Researcher: Which surface of the target, a bacterial DUF302 domain-containing protein, does this nanobody cover?

The target sequence: MLAGLFHWYSPYDVAQTARQLEDALKVQGFTIFTHFDHSRAAQEVGYQMLPTVVLVFGNPKGGTPLMLAAPTLAIDLPSKILIRQDKNLTVEVFFNTMAYLKERHHLINMDKEVIDFDQKVREIIRSSLRPHHRCV

The starting nanobody: QVQLVESGGGLVQPGGSLRLSCVDSRSITNINRMNWYRQAPGKERELVAALWSGGRTIYADSVKGRFTISRDNAKNTVYLQMRDLKPEDTAVYYCNLELYDSPDNNPWGQGTQVTVSS

Predicted structure:
Amino acid sequence: MLAGLFHWYSPYDVAQTARQLEDALKVQGFTIFTHFDHSRAAQEVGYQMLPTVVLVFGNPKGGTPLMLAAPTLAIDLPSKILIRQDKNLTVEVFFNTMAYLKERHHLINMDKEVIDFDQKVREIIRSSLRPHHRCV
Amino acid sequence: QVQLVESGGGLVQPGGSLRLSCVDSRSITNINRMNWYRQAPGKERELVAALWSGGRTIYADSVKGRFTISRDNAKNTVYLQMRDLKPEDTAVYYCNLELYDSPDNNPWGQGTQVTVSS
């Protein structure tokens, strides 16, 4: 278990997982700032890497008060979700929690805001990764 | 806490058949993927077959066309039907479930020995 990371499996491939998470985050009011396709970048320099994408998302309204309280947080924001495939076609999702970043940057107050943010993102991810039933 | 229970292993001649069973006594409902792995002495554990809850399957190249993974939802049982067995299939076979929201606590079976004598 890695410190500061929440972890799920996805029943979808990396590309579909990314699309579903982006859509769900947008519906919940987050901005998708960018994504990094690490496997494409690796290929461009002559390596093979199994599909690996990082989503970069946030909301300045929520993030700005945190950075005002702990300015070094700016190096670790916006928030990030990792989506990767292993050699057995297992797709995994990891979320880099604000609780971990709060600890790293010694953010003294705002416990409720950090807990609420992480719980909201956790629920978005969890509900996006459950299969949508087609047989009804 | 309930575990996966594997059965159906044994000694079989080359060309023979076995059907492995893996019973989930807790009726787990958040299954992403059901897996069979195997491990021969001195080798790494390898994926043999996988079945996603949506019905998609994959197989290791070495067993394609000979092995079939399936599930009986009424019995909460995952099967591995093995046909045309070869000495290279000799291993301990493990059942494993991947759960959507508990990756660190995915249940494993204790393993069942399959021995194919040449």
């Amino acid at each position: 278990m890695l410190a500061g990371l929440f972890h799920w499996y996805s029943p979808y491939d990396v590309a579909q997982t990314a699309r579903q998470l982006e859509d769900a985050l947008k519906v919940q009011g987050f901005t998708i700032f960018t994504h990094f396709d690490h496997s494409r970048a690796a290929q461009e320099v002559g390596y093979q890497m199994l599909p690996t994408v990082v989503l970069v998302f946030g909301n300045p309204k929520g993030g700005t008060p945190l950075m005002l309280a702990a300015p070094t947080l700016a190096i670790d924001l916006p928030s990030k979700i990792l989506i990767r495939q292993d050699k057995n076609l297992t797709v995994e999702v990891f979320f880099n929690t604000m609780a971990y970043l709060k600890e790293r940057h010694h953010l003294i107050n705002m416990d409720k805001e950090v807990i609420d943010f992480d719980q909201k993102v956790r629920e978005i991810i969890r509900s996006s990764l459950r299969p949508h039933h087609r047989c009804v | 806490q309930v575990q996966l229970v594997e059965s159906g292993g044994g000694l079989v001649q080359p060309g023979g058949s076995l059907r492995l069973s893996c019973v989930d006594s807790r009726s787990i409902t958040n299954i992403n993927r059901m897996n069979w792995y195997r491990q021969a002495p001195g080798k790494e554990r390898e994926l043999v077959a996988a079945l996603w809850s949506g019905g998609r399957t994959i197989y290791a190249d070495s067993v394609k066309g000979r092995f079939t993974i399936s599930r009986d939802n009424a019995k909460n049982t995952v099967y591995l039907q093995m046909r045309d067995l070869k000495p290279e299939d000799t291993a301990v076979y493990y059942c494993n479930l991947e759960l959507y929201d508990s990756p660190d606590n995915n249940p494993w079976g204790q393993g069942t020995q399959v021995t194919v004598s040449s």

Modeller: It covers the strand bearing target Trp8 and Tyr9, the loop after it, and a second stretch from Asn88 to Thr90. It also reaches the N-terminus, helical Arg126 and Pro131 in the tail. Numbering is sequential along each chain, with no antibody scheme. Every structure and outcome here is computed, and none is confirmed by experiment.

Researcher: The first trial edits the nanobody with G54M/Y100Q. Is that a tighter or a looser binder?

Modeller: Tighter, by prediction, so it becomes the template, the best design so far. In CDR2, Gly54 has no steady contact, whereas Met54 packs against target Pro131. In CDR3, Gln100 keeps the backbone hydrogen bond with target Tyr9 and trades the ring's packing on Pro11 and Pro131 for a hydrogen bond to the Leu129 backbone. Methionine may take over covering the nonpolar proline, but the edits share the credit.

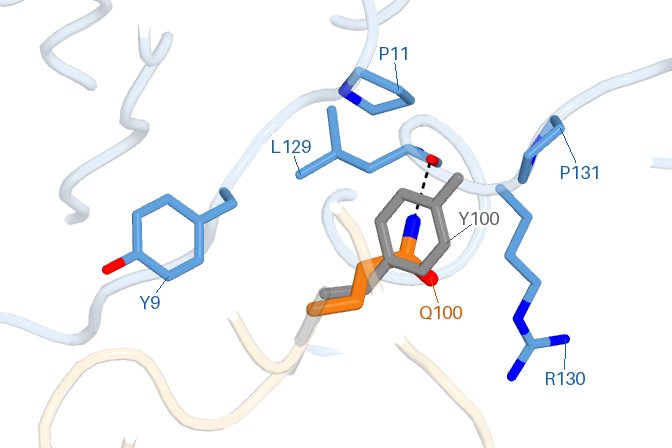
Y100Q beside target Tyr9, Pro11, Leu129 and Pro131, with the old side chain gray, the new one orange and target residues blue. Dashes in these pictures mark polar contacts in a single prediction; a bond that most other predictions lack is treated as absent in the text.

Researcher: Does R33Q, in CDR1, favour binding or disfavour it?

Modeller: It is predicted to disfavour it strongly. Arg33 hydrogen-bonds to target Thr90 and the backbone of Asn88, and the variant has no reliable pose. Glutamine is shorter and has fewer donors, so it probably cannot span both.

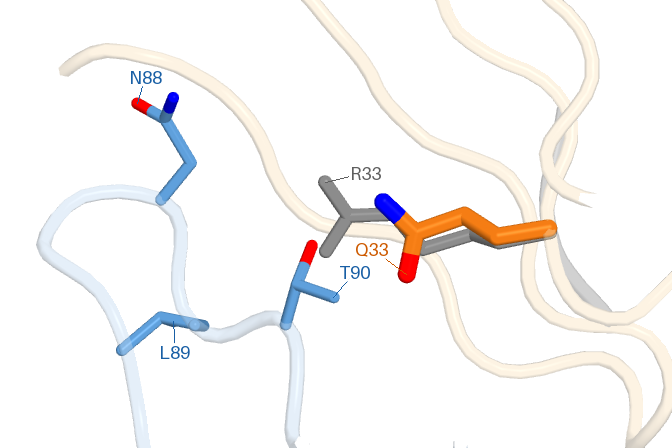
R33Q with target Asn88, Leu89 and Thr90.

Researcher: Is N32W/E98W predicted to be the better binder?

Modeller: No, predicted far worse. In the template, CDR1's Asn32 and CDR3's Glu98 both touch target Tyr9, and Glu98 also packs against and hydrogen-bonds to Thr90. The variant's placement is uncertain. Two indole rings may crowd this spot, though neither can be blamed individually.

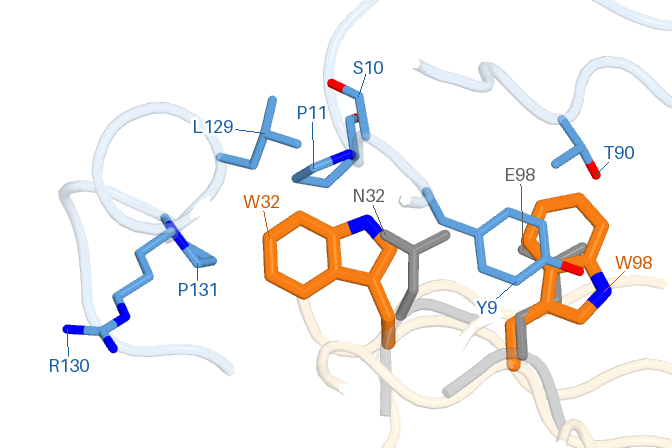
N32W/E98W near target Tyr9, Pro11 and Thr90.

Researcher: And E98L by itself, tighter or looser?

Modeller: Much looser in the prediction. Leucine cannot make glutamate's hydrogen bond to target Thr90, which this template may depend on. With no trustworthy pose, that remains an inference.

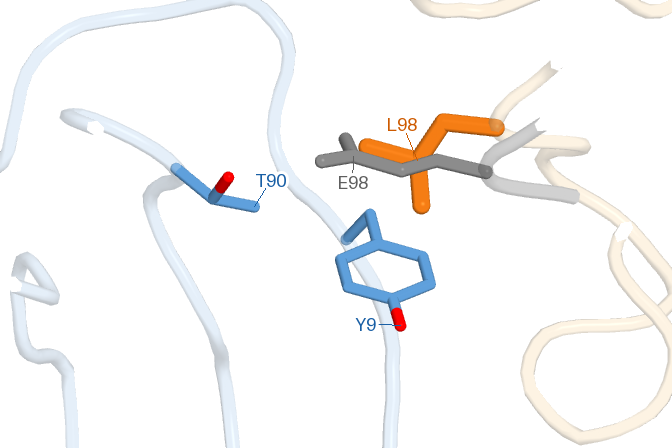
E98L beside target Tyr9 and Thr90.

Researcher: Does L99F/P103S, both in CDR3, help binding?

Modeller: It is expected to hinder it. Leu99 only grazes target Tyr9, while Pro103 lies against His7, Trp8 and Tyr9. The variant's contacts are unresolved. Serine offers less nonpolar surface than proline, but the added phenylalanine could also be responsible.

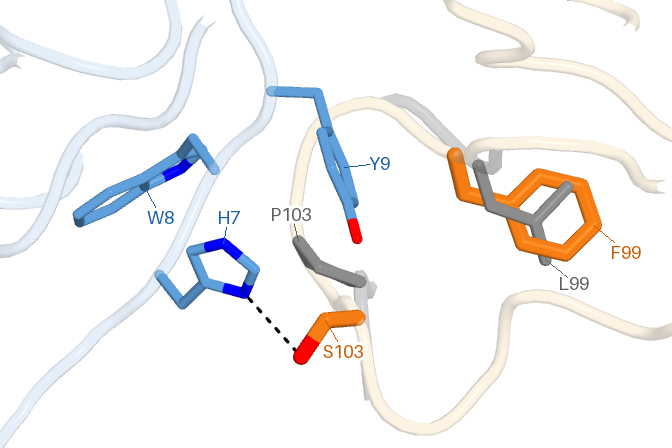
L99F/P103S with target His7, Trp8 and Tyr9.

Researcher: Does S53G/E98L come out ahead of the template?

Modeller: No, it is predicted worse, with no dependable binding arrangement. CDR2's Ser53 only brushes target Cys135 and Val136, so glycine removes little contact, and leucine again forfeits the bond to Thr90. The drop is smaller than for E98L alone, which the contacts don't explain.

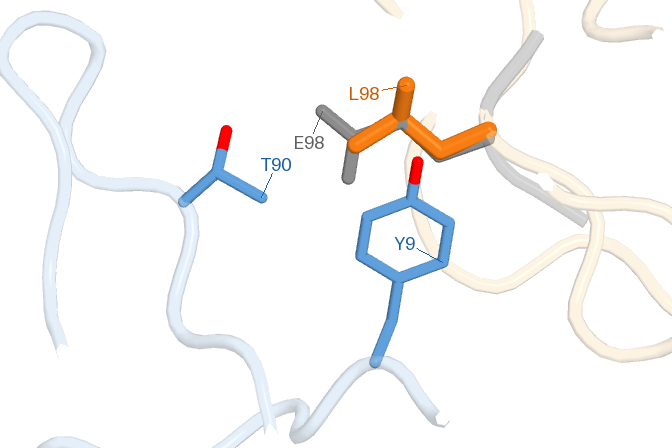
The E98L edit of S53G/E98L, near target Tyr9 and Thr90.

Researcher: Does P103N tighten or loosen binding?

Modeller: It loosens it, as modelled. A polar amide replaces the ring that rests on target His7, Trp8 and Tyr9, and the docking becomes doubtful. As with serine, this aromatic stretch may be poorly served by a polar side chain.

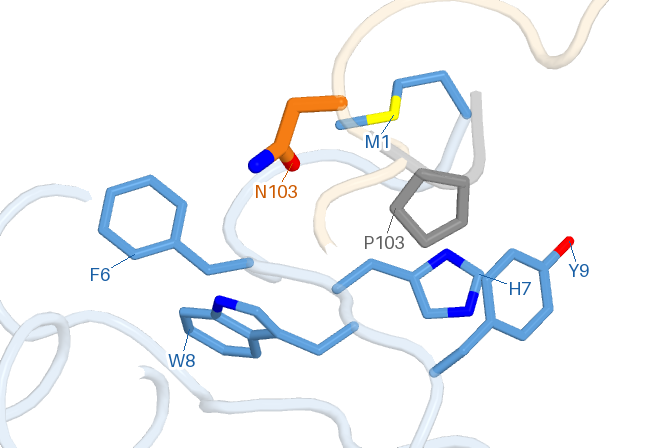
P103N alongside target His7, Trp8 and Tyr9.

Researcher: Is Q100E favourable or unfavourable?

Modeller: Unfavourable for predicted binding. Gln100 bonds to the backbones of target Tyr9 and Leu129, and the variant cannot be placed with confidence. Glutamate has a similar shape but adds a charge and loses the side-chain donor, which probably suits a neighbouring backbone carbonyl poorly.

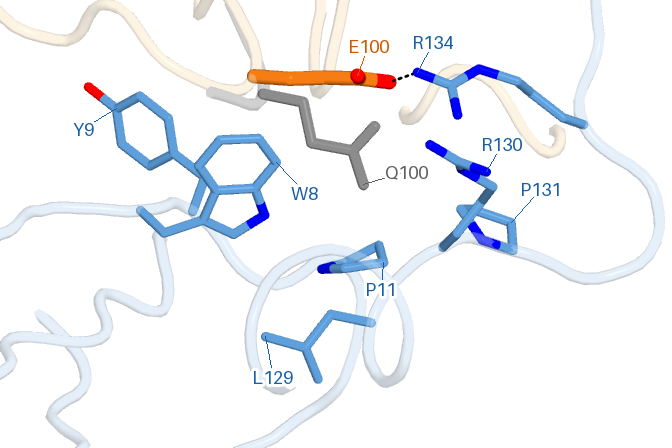
Q100E among target Tyr9, Leu129, Arg130 and Arg134.

Researcher: Is E98L/Q100Y expected to bind better?

Modeller: No, far worse, and its pose is unsettled. It removes the side chains that hydrogen-bond to target Thr90 and Leu129. E98L alone already costs heavily on this template, so the trial says little about restoring tyrosine.

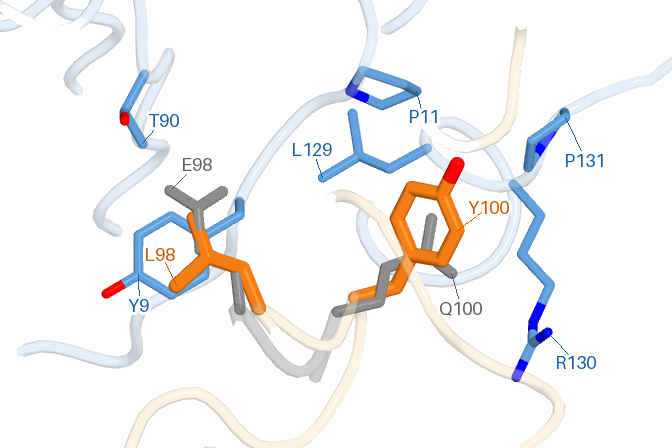
E98L/Q100Y near target Tyr9, Thr90, Leu129 and Pro131.

Researcher: Is N32F/P103L tighter or looser?

Modeller: Predicted tighter, and it becomes the template. Asn32 touches only target Tyr9, whereas Phe32 spreads across Tyr9, Ser10 and Pro11. Leu103 keeps just His7 from proline's contacts. The nanobody's Gln100 also shifts: it loses its bond to Leu129 and its backbone pairing with Tyr9, and now packs against Trp8 and Tyr9 with a different hydrogen bond to the Tyr9 backbone. A phenyl ring plausibly suits a tyrosine and proline surface, but neither edit is isolated.

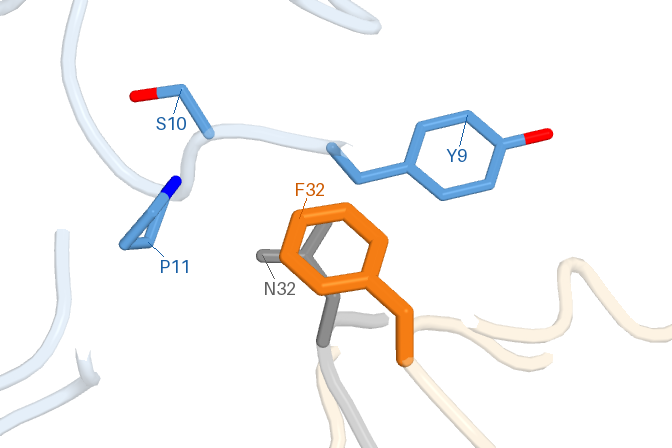
The N32F edit beside target Tyr9, Ser10 and Pro11.

Researcher: On that template, does E98P favour binding?

Modeller: It sharply disfavours it in the prediction. Glu98 packs on target Tyr9 and bonds to Thr90, while the proline variant finds no convincing fit. Proline has little reach and constrains the backbone, so it may distort the base of CDR3.

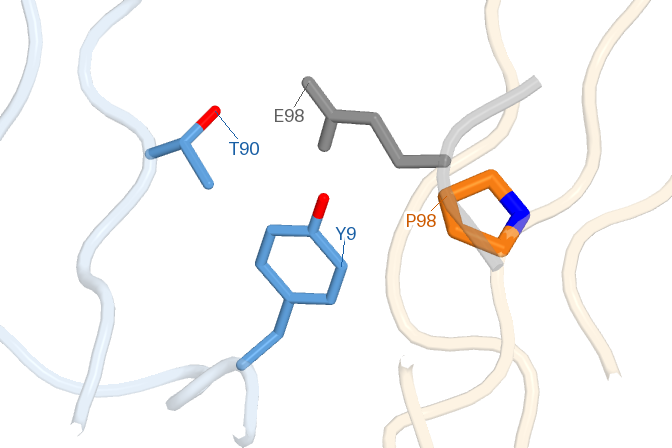
E98P with target Tyr9 and Thr90.

Researcher: Is Q100P/D101N the better binder?

Modeller: No, predicted far worse, with uncertain geometry. Gln100 holds target Trp8 and Tyr9, and Asp101, which forms a salt bridge with Arg126 in the starting design, packs against Trp8 in this template. Proline has no hydrogen-bond donor and asparagine removes a charge; either might unsettle the loop.

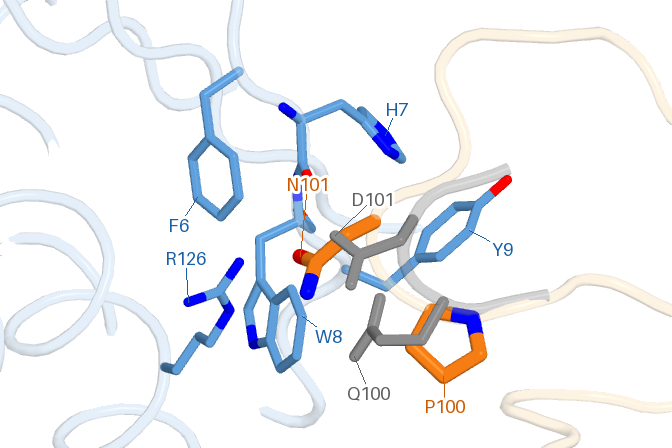
Q100P/D101N near target Trp8, Tyr9 and Arg126.

Researcher: What about D101S alone, tighter or looser?

Modeller: Far looser, as computed, and no pose stands out. Aspartate's packing on target Trp8 hardly explains so large a loss. Both replacements at this position remove the negative charge, which may shape CDR3 or attract target Arg126.

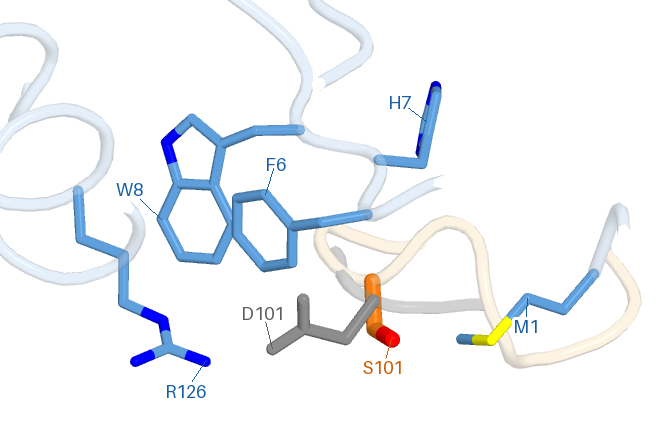
D101S with target Trp8 and Arg126.

Researcher: Does R33Y/M54W work for binding or against it?

Modeller: Strongly against, the prediction says, without a credible arrangement. Arg33 bonds to target Asn88 and Thr90, and Met54 now nestles against Pro131, His133 and Cys135. Losing arginine could suffice, given R33Q, so tryptophan's own effect is unknown.

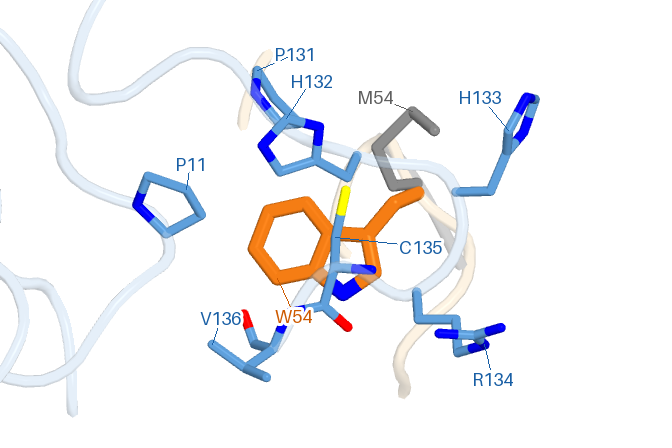
The M54W edit beside target Pro131, His133 and Cys135.

Researcher: Is E98L predicted to improve on the present template?

Modeller: Yes, predicted far better, and it is carried forward. Leu98 keeps the packing on target Tyr9 and gives up the hydrogen bond to Thr90. The same edit loses heavily before N32F/P103L, so its effect depends on its surroundings. With Phe32 also against Tyr9, the site may be more enclosed, favouring a hydrocarbon over a charge that must shed water. The contacts alone don't establish that.

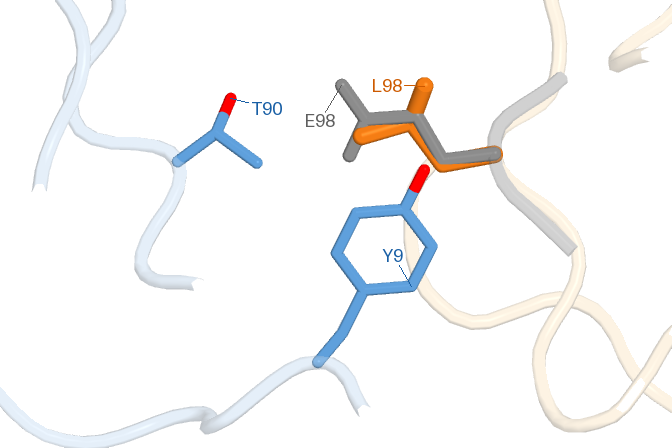
E98L next to target Tyr9 and Thr90.

Researcher: Does L103N make a tighter or a looser binder?

Modeller: A much looser one is predicted. Leu103 now rests against target Met1, and the asparagine variant has no secure placement. Losing a hydrophobic contact is a likely reason, consistent with the earlier polar replacements here.

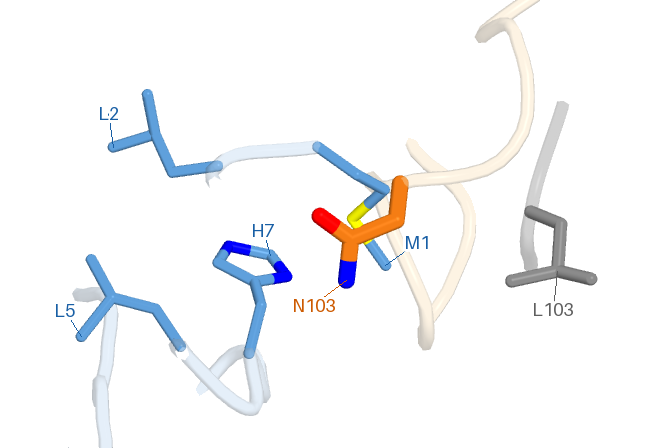
L103N near target Met1, Leu2, Leu5 and His7.

Researcher: Does S53D/L98W favour binding?

Modeller: It is predicted to disfavour it heavily, leaving the pose in doubt. Ser53 now makes a backbone hydrogen bond with target Val136, and Leu98 packs on Tyr9. Aspartate could be repelled by the target's terminal carboxylate, or tryptophan could be too bulky; the trial cannot separate them.

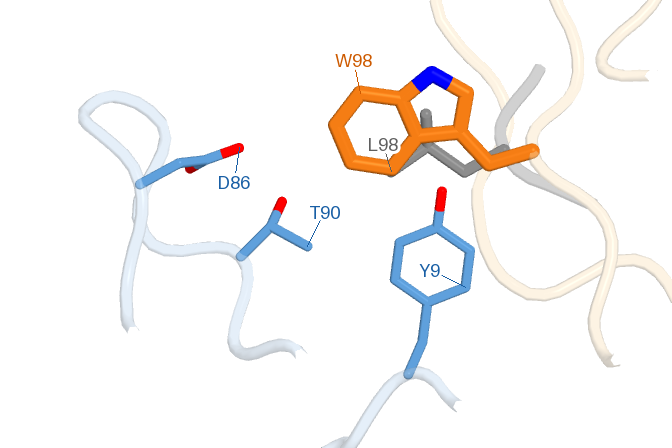
The L98W edit beside target Tyr9, Asp86 and Thr90.

Researcher: Which design is best overall?

Modeller: The one carrying N32F/G54M/E98L/Y100Q/P103L. It is predicted to bind far better than the start, with moderate confidence in its interface.

Its sequence: QVQLVESGGGLVQPGGSLRLSCVDSRSITNIFRMNWYRQAPGKERELVAALWSMGRTIYADSVKGRFTISRDNAKNTVYLQMRDLKPEDTAVYYCNLLLQDSLDNNPWGQGTQVTVSS

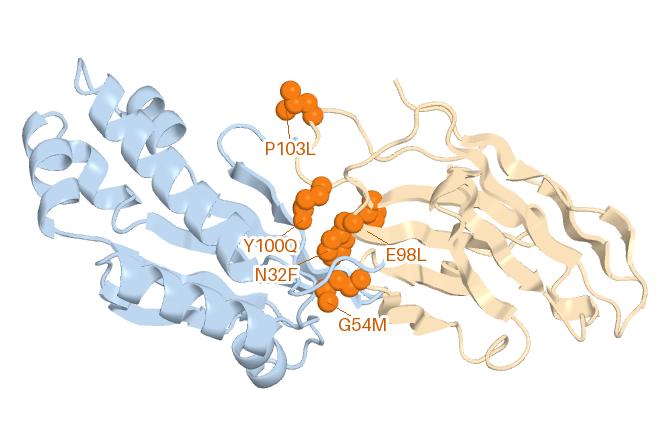
The whole final complex, with the target pale blue, the nanobody pale orange and the side chains that differ from the start as orange spheres.

Researcher: So what does this target want from a binder?

Modeller: The predictions favour surrounding target Tyr9 with an aromatic ring at nanobody position 32, a neutral amide at 100 and leucine at 98, that leucine only once Phe32 and Leu103 are present. They favour Arg33 for hydrogen bonds to target Asn88 and Thr90, Asp101 beside Trp8, and nonpolar side chains at 54 and 103, facing Pro131 and Met1.

The nanobody's Trp52 and Ile58 on target Leu89, Leu47 on Asn88, and Asn106 bonded to Tyr9 persist but are untested. The predictions argue against replacing Arg33 or Asp101, a polar residue at 103, glutamate at 100 and proline at 98. Tryptophan at 98 and proline at 100 also look risky, though both appear only in paired edits.